The starting design is a nanobody that sits against a largely helical face of holo-[acyl-carrier-protein] synthase from Chlorobiaceae, holding it mainly through CDR2 and CDR3.

Target sequence: MAIVQEIGMDIINVDRIRTSCNRYGDRFLMKILTENEIALCRKKADMTQSVAARFAAKEALSKALGCGISKQFNWHSVEILNNPEGKPFVRVIDKHSPLSEASISISLSHDKQYATAVVLVS

Starting nanobody: EVQLLESGGGEVQPGGSLRLSCAASGFTLSDYVMSWYRQAPGKQREWVSTISSDGSTRYAESVKGRFTISRDNAKNTLYLQMSSLRAEDTAVYYCAALNFDRPTGDEEEYWGQGTLVTVKP

All structures and effects on binding described here are computed, not measured. In CDR2, T50, S52 and R58 gather around target M30, and R58 forms salt bridges with target D26 and E35. In CDR3, L98 and E107 lie against target Y24, and F100 covers target F28 and F55. Target R27 is held by binder Y37 and E109, and target K31 by binder D31 and N99. Mutations always refer to the nanobody, and each mutant is built on and compared with the running best, initially the starting design.

The first mutant, S52Y with N99P, is predicted to impair binding severely. No reliable pose emerges, so any explanation is an inference. Tyrosine may be too large for the serine's place beside target M30, while proline removes the side chain that hydrogen-bonds to target K31 and restricts the CDR3 backbone.

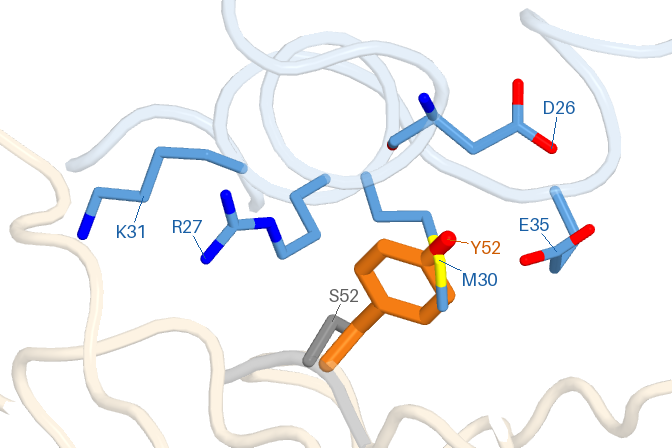
S52Y is laid onto the earlier pose near target M30, K31 and E35, with the old side chain gray, the new one orange and target residues blue. Dashes in these pictures mark polar contacts in a single prediction; the text follows the consensus of the predictions, so the two can differ.

Pairing N99P with E109D, also in CDR3, is strongly disfavored by the calculation and leaves the pose uncertain. Aspartate keeps the charge of E109 but may be too short to bridge to target R27. Since the proline is present again, it could equally account for the loss.

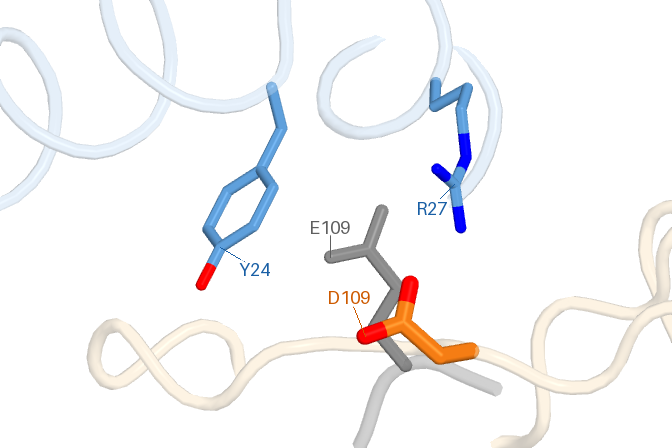
E109D is shown with target Y24 and R27.

With D54S and R58K in CDR2, predicted affinity falls sharply. D54 originally rests on target H76, and R58 spans target D26 and E35. The mutant cannot be placed with confidence, but lysine plausibly lacks the reach and the broad guanidinium group with which arginine engages both carboxylates.

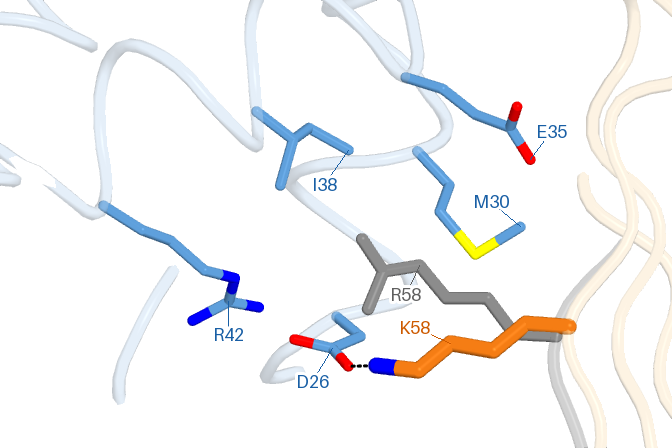
R58K is shown among target D26, M30, E35 and R42.

The CDR3 mutations L98F and F100M come out far behind in the prediction, with no settled pose. Both preserve hydrophobicity, which suggests that shape matters. A rigid ring may fit poorly where leucine meets target Y24 and R27, and flexible methionine may cover target F28 and F55 less well than phenylalanine.

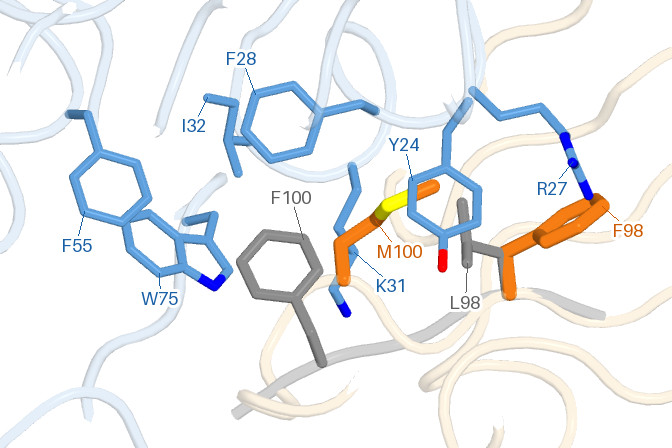
L98F and F100M are overlaid on the earlier pose near target Y24, R27, F28 and F55.

Combining S53E with R58H is expected to reduce affinity greatly. The new contacts are uncertain, but glutamate replaces a small hydrogen-bonding partner of target H76. Histidine, short and mostly neutral, is also unlikely to maintain the salt bridges to target D26 and E35.

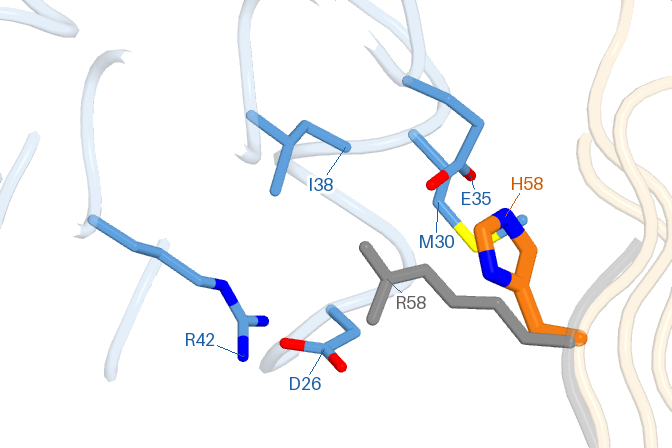
R58H is placed on the earlier pose beside target D26, M30 and E35.

The mutant carrying S52I and A96D is disfavored by the calculation, though less heavily than those before it. It too lacks a dependable pose. Branched isoleucine may crowd target M30, while aspartate puts a possibly buried charge at the base of CDR3, where alanine only grazes target R27.

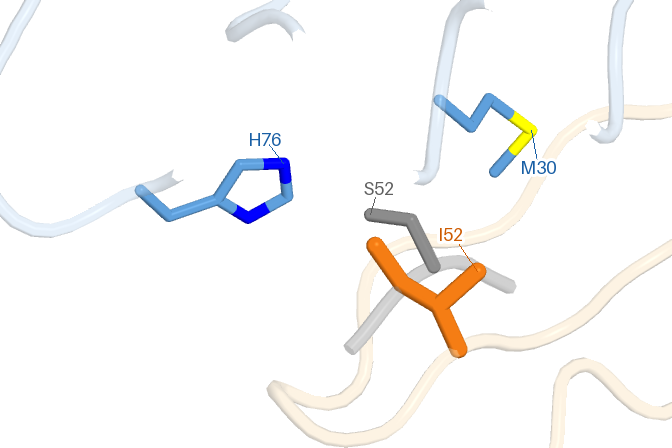
S52I is shown with target M30 and H76.

When R58K is joined by F100D, predicted affinity drops steeply, and no convincing complex forms in the model. Beyond any cost of the lysine, aspartate is a poor chemical match for target F28 and F55, since their rings offer little to repay a carboxylate for shedding its water.

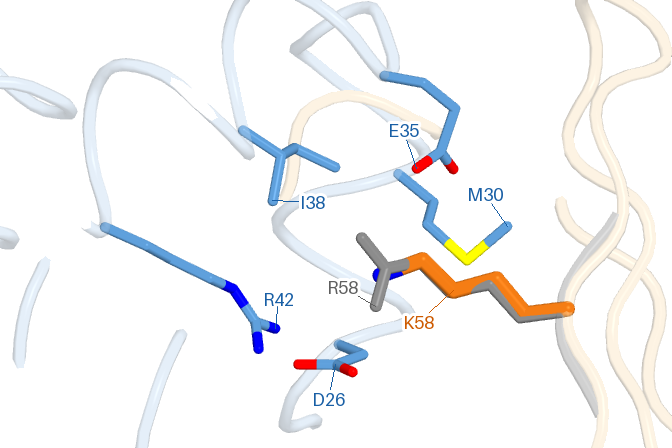
R58K is superimposed on the earlier pose near target D26, M30 and E35.

T57Y in CDR2 with D101F in CDR3 is predicted to improve binding, and this mutant becomes the running best. D101 has no lasting partner, whereas F101 lies against S70 and K71 in a target loop. Y57 only brushes target M30 and E35, so the phenylalanine seems the likelier contributor, although neither mutation is tested alone. The pose also shifts: binder S35 meets target R27, binder S52 trades packing on target M30 for a hydrogen bond to its backbone, and the hydrogen bond to target H76 passes from binder S53 to D54.

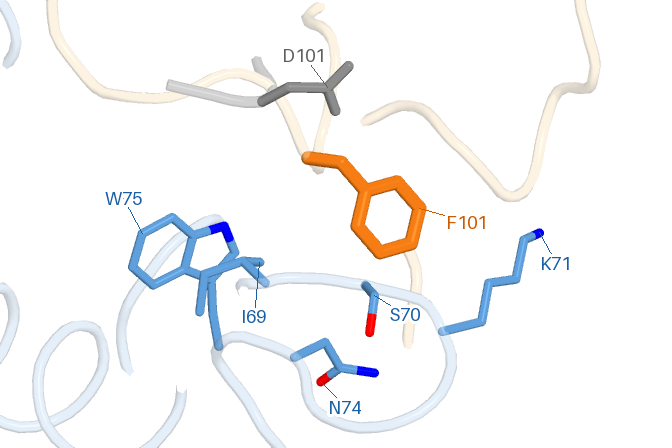
D101F is shown beside target I69, S70, K71, N74 and W75.

On this background, T50W with S52L comes out far behind in the prediction and yields no trustworthy pose. Both original CDR2 residues are small and sit directly against target M30. The larger replacements probably overfill that space, and leucine has no hydroxyl to offer the methionine's backbone.

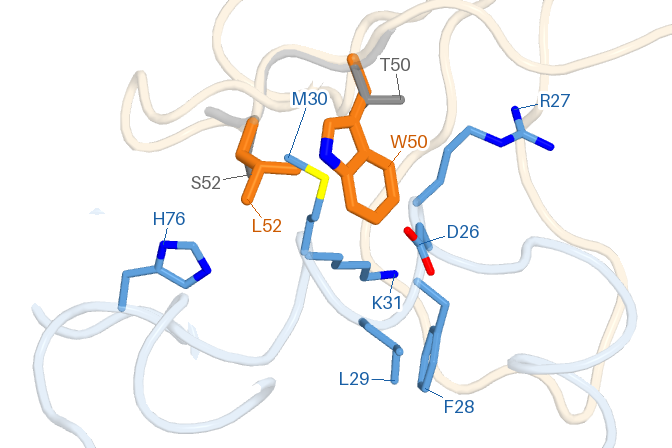
T50W and S52L are laid onto the earlier pose around target R27, M30 and K31.

T104N together with E109M is expected to reduce affinity substantially. In the running best, it is T104 of CDR3 that covers target F28 and F55, while its backbone bonds to target R16. The mutant's placement is unresolved, but asparagine is probably too polar for those rings, and neutral methionine cannot keep the salt bridge from binder position 109 to target R27.

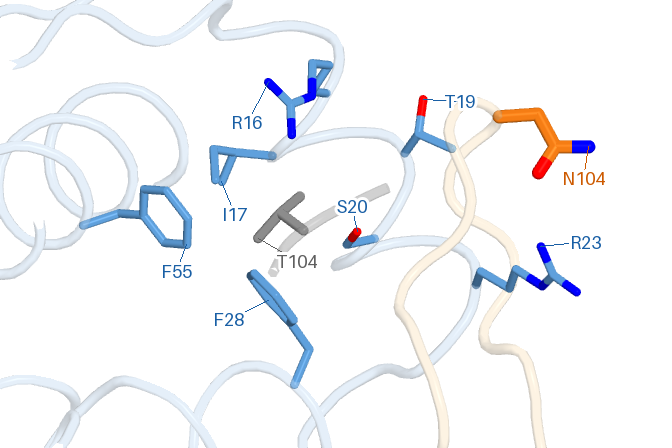
T104N is overlaid on the earlier pose near target R16, I17, F28 and F55.

With F100V and T104I, predicted affinity rises, and both mutations are carried forward. I104 keeps the threonine's contact with target F28 and F55 and also packs against target I12, R16 and I17, as suits a fully nonpolar side chain in a mostly hydrophobic patch. F100, which lies by target K31, N74 and W75 in the shifted pose, gives way to a valine touching target F28, K31 and I32. The two may fill this surface better together, but their contributions cannot be separated.

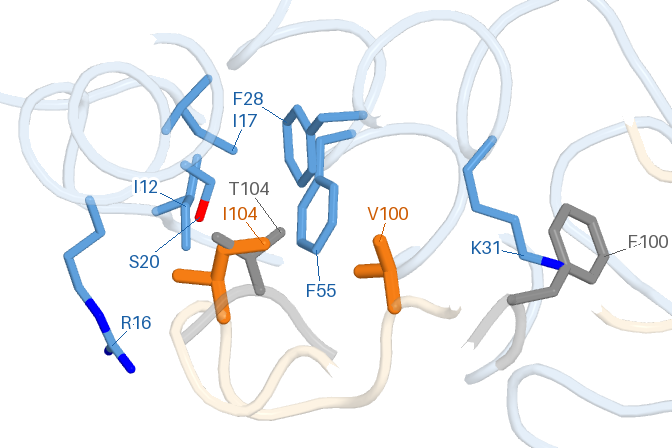
T104I and F100V are shown with target I12, I17, F28, K31 and F55.

Y32A in CDR1 combined with S52Y is heavily disfavored by the calculation, leaving no credible pose. Y32 makes only glancing contact with target K31, though it may support its own loop. S52 both touches target M30 and bonds to its backbone. Every mutant that enlarges this serine fares worse, which is consistent with a tight space, although each carries a second mutation.

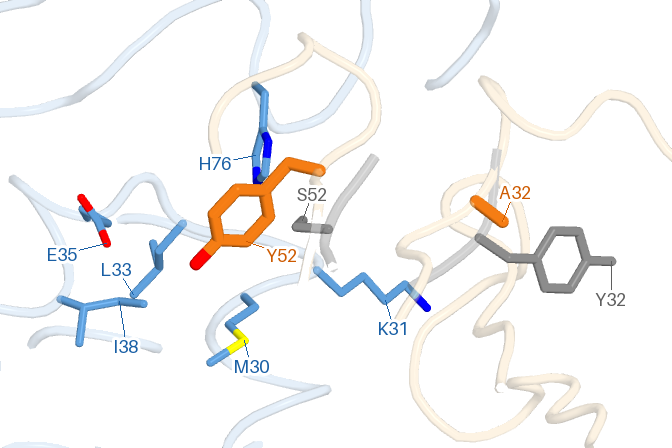
S52Y and Y32A are shown near target M30, K31, E35 and H76.

D54S with R102S is predicted to improve binding greatly, giving a new running best. S54 stays against target H76 and adds a hydrogen bond that the aspartate no longer makes at this stage. In CDR3, R102 gives up a salt bridge with target E59, and S102 instead makes a backbone hydrogen bond to target K31. Binder F101 also reaches target I69, so the smaller residue may let the loop settle more closely. The presence of D54S here suggests that R58K was the liability in their earlier pairing, although the backgrounds differ.

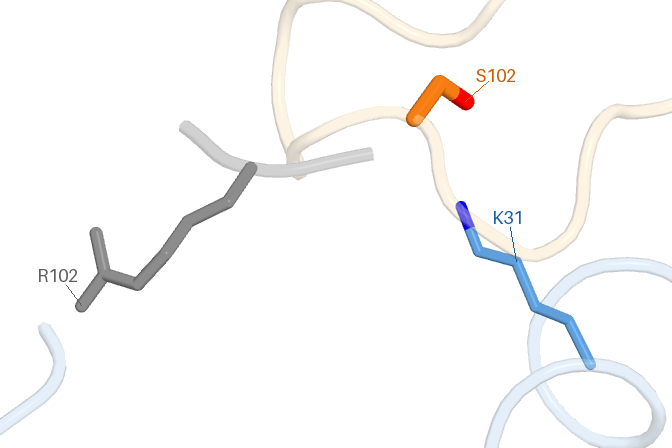
R102S is shown beside target K31, with the old binder laid onto the new pose.

Introducing S102Y and I104E makes predicted affinity fall a long way. Y102 touches target E59 but loses the backbone bond to target K31. E104 has no stable contact, abandoning the isoleucine's hold on target R16, I17, F28 and F55, presumably because a charge is costly to bury there. The salt bridge between binder D31 and target K71 also disappears.

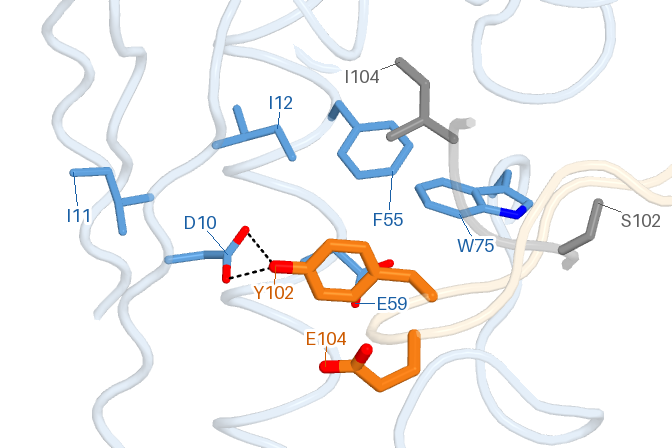
I104E and S102Y are shown near target I12, F55 and E59, with the old binder laid onto the new pose.

The mutant with T50F and F101H comes out far behind in the prediction, and its pose is too uncertain to read contacts from. Phenylalanine, like tryptophan before it, may be too bulky for the threonine's place against target M30. Histidine keeps a ring at binder position 101, but a smaller and more polar one that may lie less well along target I69, S70 and K71.

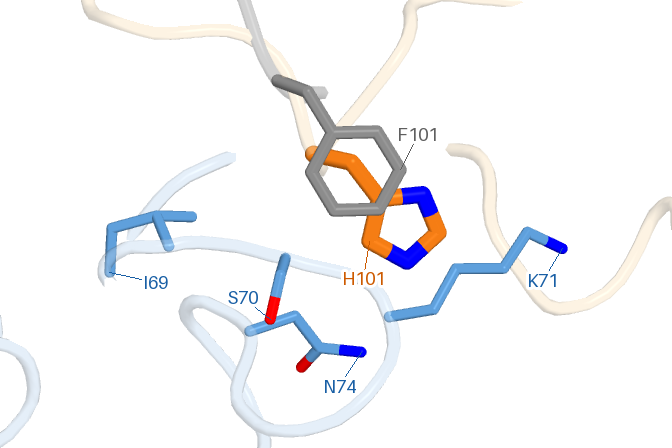
F101H is shown beside target I69, S70, K71 and N74.

R58N with E107I is expected to reduce affinity drastically. N58 still touches target E35 but cannot form the arginine's salt bridges. I107 stays on target Y24 and reaches target K31, but gives up the glutamate's hydrogen bond to target S20. The nanobody shifts, and its V33 loses contact with target R27 and K31, suggesting that one or both of the replaced residues help to set the orientation.

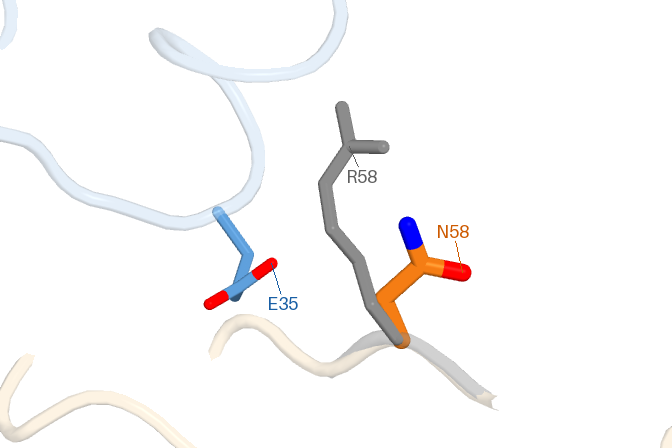
R58N is shown beside target E35, with the old binder laid onto the new pose.

L98Y with N99Y in CDR3 is predicted to impair binding severely. Y98 keeps the leucine's contacts with target Y24 and R27 and extends to target F28 and K31, while Y99 leans on target K31 without the asparagine's backbone hydrogen bond. New hydrogen bonds appear elsewhere, but binder D31 loses its salt bridge to target K71 and binder S54 its hydrogen bond to target H76. The added bulk may disturb the surrounding fit, although the contacts alone do not explain so large a loss.

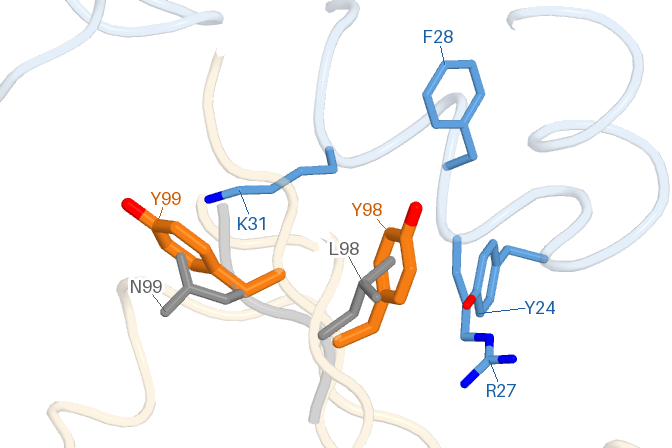
L98Y and N99Y are shown with target Y24, R27, F28 and K31.

The best design overall carries D54S, T57Y, F100V, D101F, R102S and T104I. It comes out far ahead of the starting design in the prediction, with a confidently modelled interface.

Final nanobody: EVQLLESGGGEVQPGGSLRLSCAASGFTLSDYVMSWYRQAPGKQREWVSTISSSGSYRYAESVKGRFTISRDNAKNTLYLQMSSLRAEDTAVYYCAALNVFSPIGDEEEYWGQGTLVTVKP

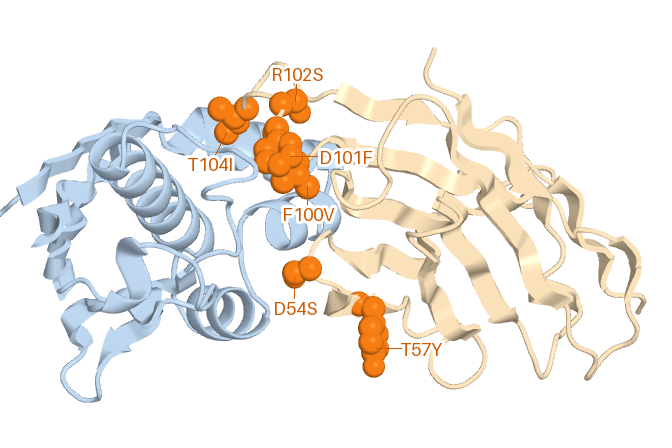
The final complex is shown with the target in pale blue, the binder in pale orange and the side chains that differ from the start as orange spheres.

Against this target, the predictions favor a CDR3 that supplies nonpolar contact in two places: isoleucine at binder position 104 against target I17, F28 and F55, and phenylalanine at 101 along target I69, S70 and K71. They favor compact neighbors, valine at 100 and serine at 102, whose backbones bond to target W75 and K31 respectively, along with the original L98 and N99. In CDR2 they favor small residues, with T50 and S52 against target M30 and S54 bonding to target H76. The favored design also keeps its charged anchors, pairing binder R58 with target D26 and E35, binder E109 with target R27, and binder D31 with target K71.

The predictions disfavor bulk at binder positions 50 and 52, aromatic rings at 98 and 99, proline at 99, acidic residues at 100 and 104, and every replacement tried for R58 or E109, even those that keep the charge. Because each mutant carries two mutations, these preferences for single positions remain inferences from the series as a whole.